The target is a transcription regulator PadR N-terminal domain-containing protein from Eubacteriales.

Target sequence: MKGKPGRHVPAFVLLELAESSNYGLGILNGLKSKMPHCLFDTAGVYRALSALESDGLITASIPDPTHQQKKLYEISDLGREALKEYHEDIQMRYENLSFFLETYSRLEVAHDN

Starting binder sequence: DSEIERLEALIEIVKAQIKKAVREWEKTKSKKRKKEIYAYLRILIEKKHNLTVRLDPAKGNHHNYD

Computed backbone of the complex, before any changes:
């Protein structure tokens, strides 16, 4: 649990874009509709998009020149490679959390004897 | 202020290095060479992140970690 408070936001944003390209609010709405406990907000998603773009993991375009603030984001080939690394990190975090939940369950069983 | 200017200049240098490395990664067909370039990109991305985190306090801004 030593993670920084925004570490998983870029991972989930990248994951959503690996499924399909989208606009920033579309990414947030898609994640909120699929994650049962999504606490991401607009500011967090846009900060993640900015960092991912700066890192070369996504690209942005303006497909409608009359709406220049509405950027369409797309995962890059490098981004698909980075997603494998995020997957590995998320798996390790999941295993630690599973250990916690299993241990807590055993403690509850012992207490209820 | 001169700390802000120095950090901003360093960040731009690292961004340019990232752009160049991304182009090389895309052009290279060797799996071995792609792995080497990716390892270098990871170092550059981490360096850029660390500089960005240092810049935010110097400017008095709050910034979320990635």
């Amino acid at each position: 649990m030593k993670g920084k408070p925004g570490r998983h936001v870029p991972a989930f944003v990248l994951l959503e874009l690996a499924e399909s390209s989208n606009y920033g609010l579309g990414i947030l709405n898609g994640l909120k509709s699929k994650m049962p406990h999504c606490l991401f907000d607009t500011a967090g998603v846009y900060r993640a998009l900015s960092a991912l773009e700066s890192d070369g993991l996504i690209t942005a375009s303006i497909p409608d020149p009359t709406h220049q603030q509405k950027k369409l984001y797309e995962i890059s080939d490098l981004g698909r490679e980075a997603l494998k690394e995020y997957h590995e990190d998320i798996q390790m975090r999941y295993e630690n959390l599973s250990f916690f939940l299993e241990t807590y369950s055993r403690l509850e069983v012992a207490h209820d004897n | 202020d001169s700390e802000i200017e120095r950090l901003e200049a360093l960040i731009e240098i690292v961004k340019a290095q990232i752009k160049k490395a991304v182009r090389e990664w895309e052009k290279t067909k060797s799996k071995k060479r792609k792995k080497e370039i990716y390892a270098y990109l990871r170092i550059l991305i981490e360096k850029k992140h660390n500089l960005t985190v240092r810049l935010d306090p110097a400017k008095g801004n709050h910034h979320n970690y990635d």

Every structure and outcome here is computed, and none comes from a binding measurement.

## Glutamine at 48

True or false: K48->Q would boost the binder's predicted affinity for the target. False; it goes down. In the starting design, our first baseline, K48 on the binder's second helix forms a salt bridge with target D55 and lies against target S54, hydrogen-bonding to it. The variant cannot be placed reliably on the target, plausibly because glutamine has no charge to pair with D55.

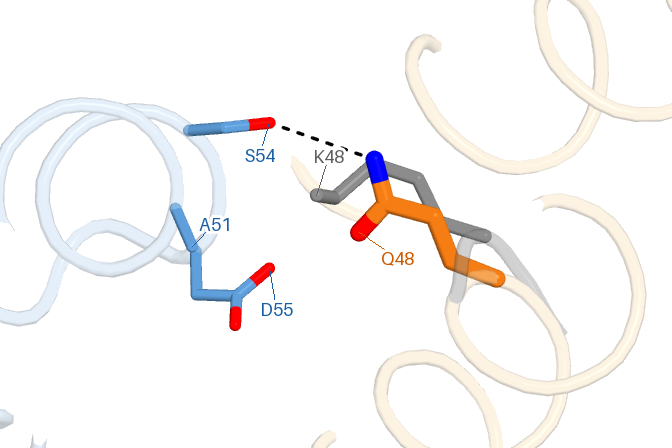
K48->Q near target A51, S54 and D55, with the old side chain gray, the new one orange and target residues blue. Dashes in these pictures mark polar contacts in a single prediction; the description keeps to bonds found in a majority of the models.

## Positions 48, 57 and 63

Does K48->R + P57->A + H63->Y hurt binding? No, it is predicted to help greatly, and this variant becomes the baseline. R48 keeps the salt bridge to target D55 and trades S54 for contact with A51. Binder K15 now meets S54, and loop residue Y63 rests against target R47, where histidine had no steady partner. Position 57 makes no lasting contact either way, though alanine generally suits a helix better than proline. The three changes come together, so none can claim the credit.

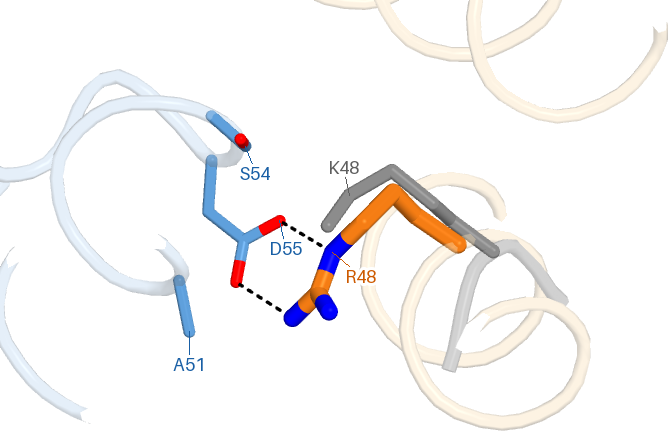
K48->R beside target A51, S54 and D55.

## Positions 18, 64 and 66

Would I18->M + N64->Q + D66->N make this binder worse or better? Much worse, by prediction, with no dependable bound arrangement. In the baseline, I18 on the first helix sits against target D55. In the binder's tail, N64 grazes target residues K4 to R7, and D66 touches R7. Flexible methionine may fit less snugly than branched isoleucine, but this variant cannot separate the changes.

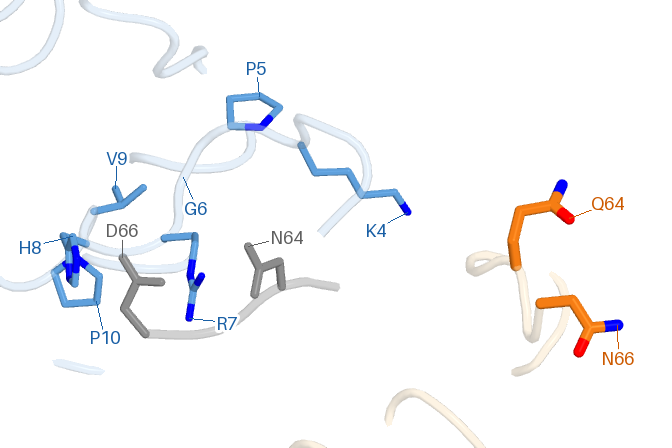
D66->N and N64->Q near target K4 to P10, with the variant laid onto the baseline's pose.

## Asparagine at 66

What's the verdict on D66->N alone? Indifferent: predicted binding hardly moves, and the baseline stays. D66 leans on target R7, whereas N66 only brushes G6, R7, H8 and P10. An acid beside an arginine looks useful, yet this charge at the very end of the binder appears dispensable.

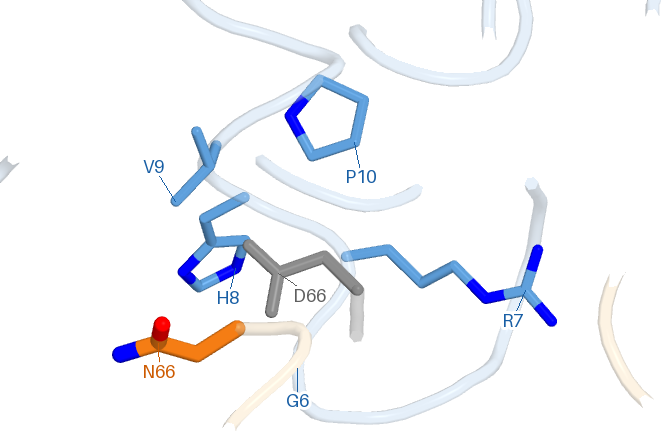
D66->N beside target G6, R7, H8 and P10.

## Alanine at 64

What happens when the binder carries N64->A? Binding is expected to stay level, so we keep N64. Its faint contacts with target K4 to R7 shrink to faint ones with P5 and G6. With both 64 and 66 tolerating a change, suspicion for the earlier triple falls on I18->M, though that remains an inference.

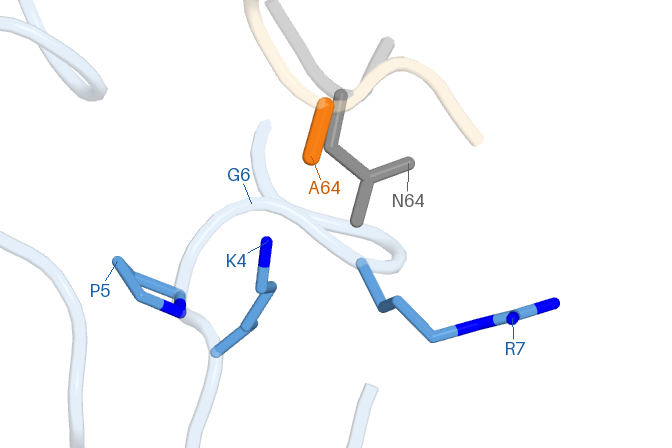
N64->A beside target K4, P5, G6 and R7.

## Glutamate at 15

True or false: K15->E would raise affinity. False; predicted affinity drops steeply, and the model finds no convincing way to dock the variant. K15, on the binder's first helix, lies against target S54, next door to the acidic D55. Reversing its charge probably brings repulsion to this patch.

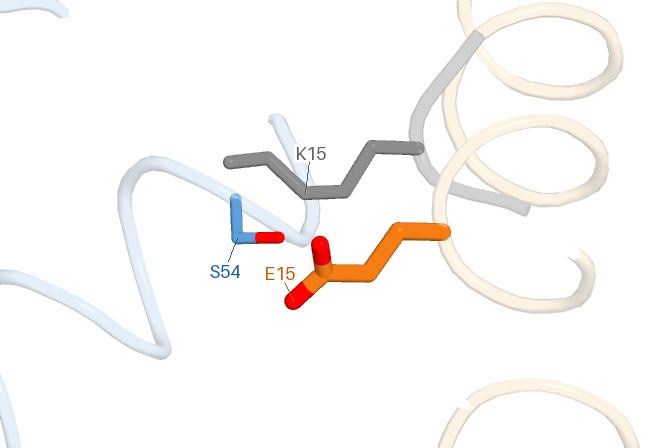
K15->E beside target S54.

## Positions 38, 41 and 48

Does Y38->N + L41->E + R48->E hurt binding? Yes, severely in the prediction, which leaves the binder's position uncertain. All three sit on the second helix. Y38 covers target L78, E81 and E85 and hydrogen-bonds to E85, L41 touches L78, and R48 pairs with D55. The variant removes a ring, puts charge beside a hydrophobic residue and sets acid against acid. Any of these could be costly.

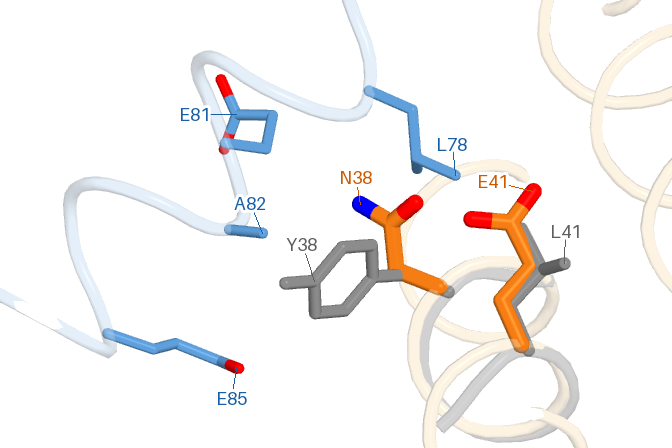
Y38->N and L41->E near target L78, E81, A82 and E85, with the variant laid onto the baseline's pose.

## Positions 33, 48 and 66

Would R33->K + R48->H + D66->F make the binder worse or better? The modelled answer is far worse. H48 hydrogen-bonds to target D55, but the salt bridge and A51 contact are gone, and binder K15 leaves S54. F66 merely skims target G6 and H8, while position 33 has no steady partner before or after. A new salt bridge from binder E46 to target R7 does not compensate. Histidine, shorter than arginine and mostly uncharged, is a likely contributor to the loss.

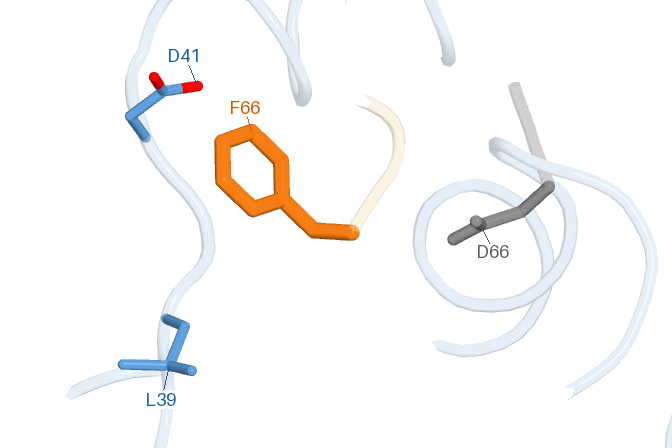
D66->F with target L39 and D41, the baseline binder laid onto the variant's pose.

## Positions 1, 48 and 66

What's the verdict on D1->N + R48->K + D66->N? Unfavorable: weaker predicted binding. K48 regains its hydrogen bond to target S54 and keeps the D55 salt bridge, but gives up A51. Position 1 has no steady contact, and N66, harmless alone, only grazes target P5 to R7. That suggests arginine serves better than lysine at 48, perhaps through its longer reach and broad, flat tip.

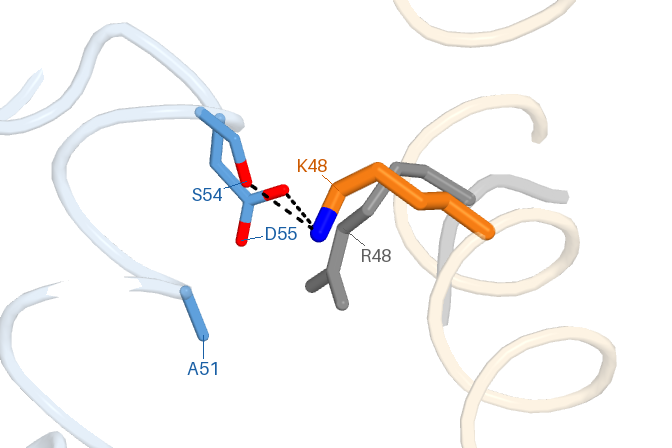
R48->K beside target A51, S54 and D55.

## Tyrosine at 48

What happens when the binder carries R48->Y? Predicted binding deteriorates sharply, and no trustworthy complex emerges. Tyrosine is large and can donate a hydrogen bond, but it cannot replace the salt bridge to target D55. Size without charge seems inadequate here.

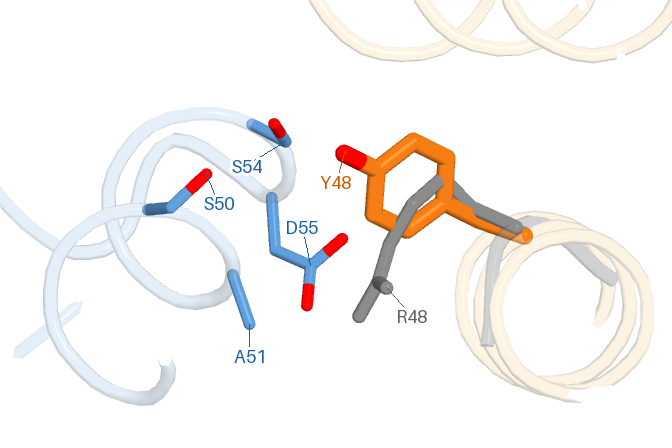
R48->Y near target S50, A51, S54 and D55, with the variant laid onto the baseline's pose.

## Positions 25, 63 and 66

True or false: W25->Y + Y63->D + D66->N would boost affinity. False; computed affinity falls a long way. W25, on the first helix, spans target D77, L78 and E81, whereas the smaller Y25 reaches only L78. D63 loses target R47 despite their opposite charges, and N66 has no steady partner. Binder K15 also leaves S54, and R48 leaves A51. In return, binder V22 meets L78 and Y38 hydrogen-bonds to the backbone of target A82. Lost aromatic surface at 25, 63 or both plausibly outweighs those gains.

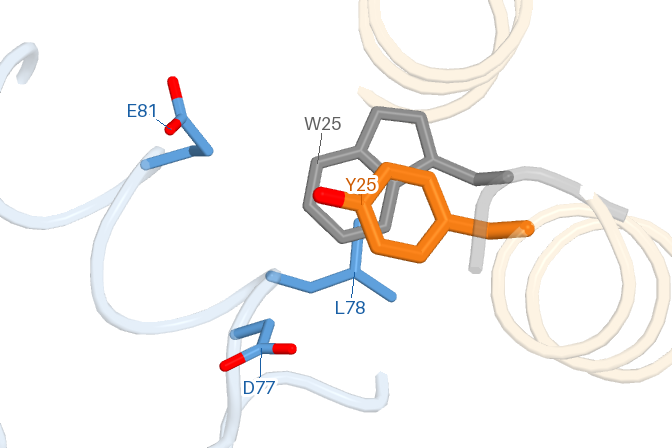
W25->Y beside target D77, L78 and E81.

## Isoleucine at 48

Does R48->I hurt binding? Yes, the predicted damage is heavy, and the binder has no clear resting place. Isoleucine might suit the small, nonpolar target A51, but it is short and offers D55 no charge. Hydrophobic contact apparently cannot stand in for the salt bridge.

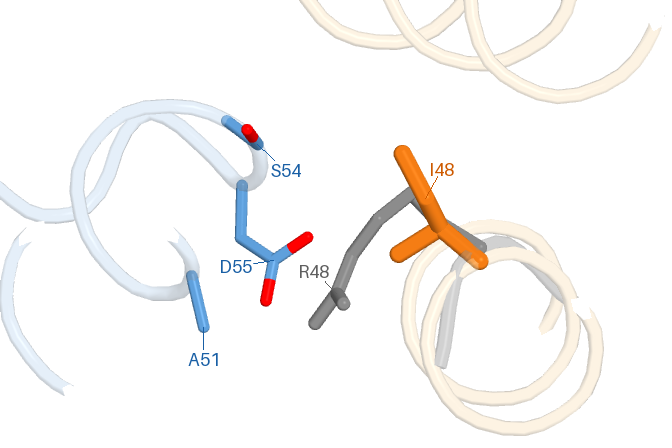
R48->I near target A51, S54 and D55, with the variant laid onto the baseline's pose.

## Positions 38, 45 and 63

Would Y38->H + I45->K + Y63->E make the binder worse or better? Considerably worse, says the prediction, and its placement becomes unreliable. Histidine offers less ring than Y38 to target L78, E81 and E85, and glutamate removes the ring beside target R47. I45, on the second helix, touches target D55, so lysine there might seem attractive, but it also replaces a hydrophobic side chain. We cannot apportion the loss.

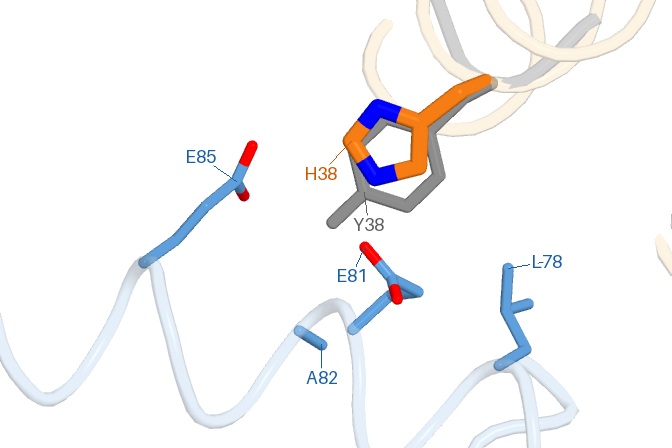
Y38->H near target L78, E81, A82 and E85, with the variant laid onto the baseline's pose.

## Positions 22, 42 and 64

What's the verdict on V22->E + R42->L + N64->R? Strongly unfavorable for predicted binding, with no well-defined complex. V22, on the first helix, lightly touches target G56 and L78, an awkward setting for a charge. Leucine at 42, on the second helix, cannot keep arginine's salt bridge to target E85. R64 brings positive charge near target K4 and R7. Each is a possible cause.

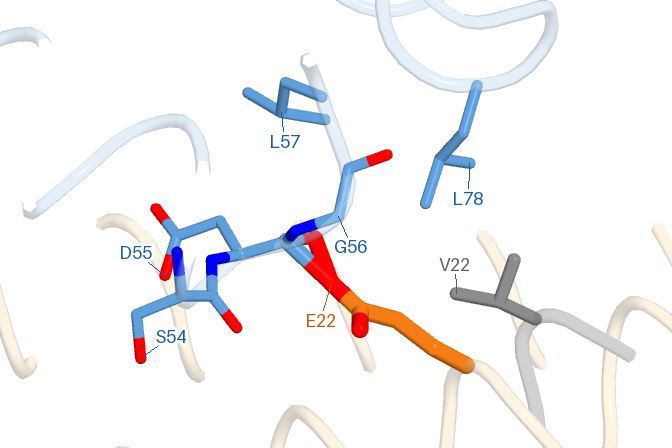
V22->E near target D55, G56, L57 and L78.

## Tryptophan at 45

What happens when the binder carries I45->W? Predicted binding improves, and this becomes the baseline. I45 touches only target D55. W45 keeps that contact, extends to L57 and L78, and hydrogen-bonds to the D55 backbone, while binder V22 settles against L78. Tryptophan seems to suit the spot because its broad ring covers both leucines and its ring NH supplies a donor.

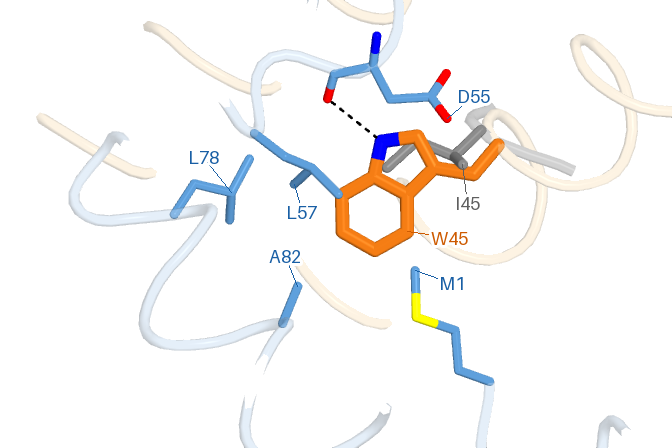
I45->W among target D55, L57, L78 and A82.

## Serine at 15

True or false: K15->S would boost affinity. False; it is predicted to decline, so K15 stays. The short S15 loses hold of target S54, and although binder R48 picks up that contact, it does not make up the difference. Since both serine and glutamate fare worse, lysine's length and positive charge may each matter.

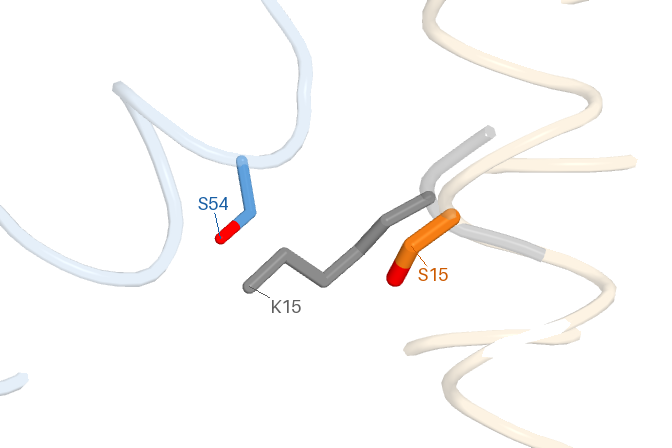
K15->S beside target S54.

## Phenylalanine at 63

Does Y63->F hurt binding? No, predicted binding is essentially unchanged, and the baseline keeps Y63. F63 rests against target R47 just as tyrosine does. The hydroxyl therefore seems unnecessary, with the ring providing the contact, as aromatic rings often do beside arginine.

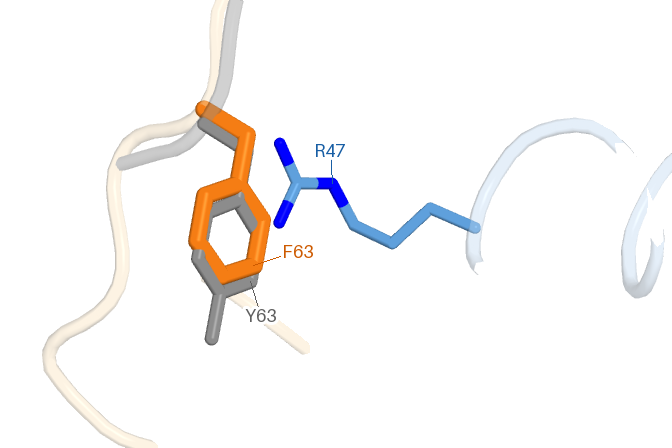
Y63->F beside target R47.

## What this target wants

The best design carries I45->W + K48->R + P57->A + H63->Y. It is predicted to bind far better than the start, with a confidently modelled interface.

Final binder sequence: DSEIERLEALIEIVKAQIKKAVREWEKTKSKKRKKEIYAYLRILWEKRHNLTVRLDAAKGNHYNYD

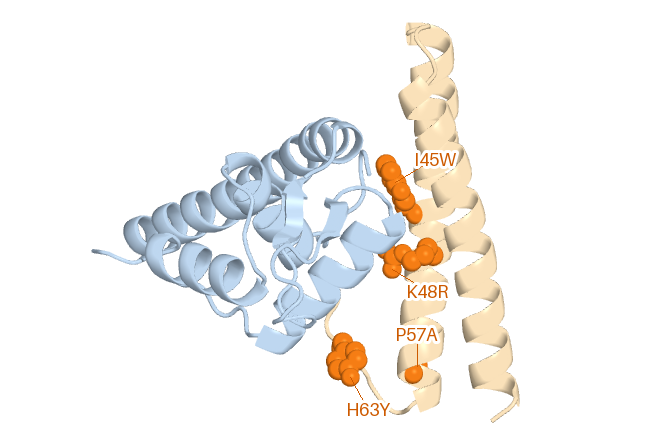
The final complex, with the target pale blue, the binder pale orange and side chains that differ from the start as orange spheres.

The predictions favor long, positive side chains around target S54 and D55: arginine at binder position 48 and lysine at 15, with I18 also against D55. They favor tryptophan at 45, linking the D55 backbone to L57 and L78. Binder V22, W25, Y38 and L41 complete a hydrophobic and aromatic cover over target L78, while Y38 and R42 engage target E85. Support for 18, 22, 25, 38, 41 and 42 comes only from contacts and combined changes, so it is less certain. At binder position 63, either tyrosine or phenylalanine serves against target R47, and 64 and 66 tolerate the single changes tried.

The predictions argue against an uncharged or acidic residue at 48 and a short or acidic one at 15. More tentatively, they discourage putting charge beside target L78, shrinking the rings that cover it, or removing the ring at 63.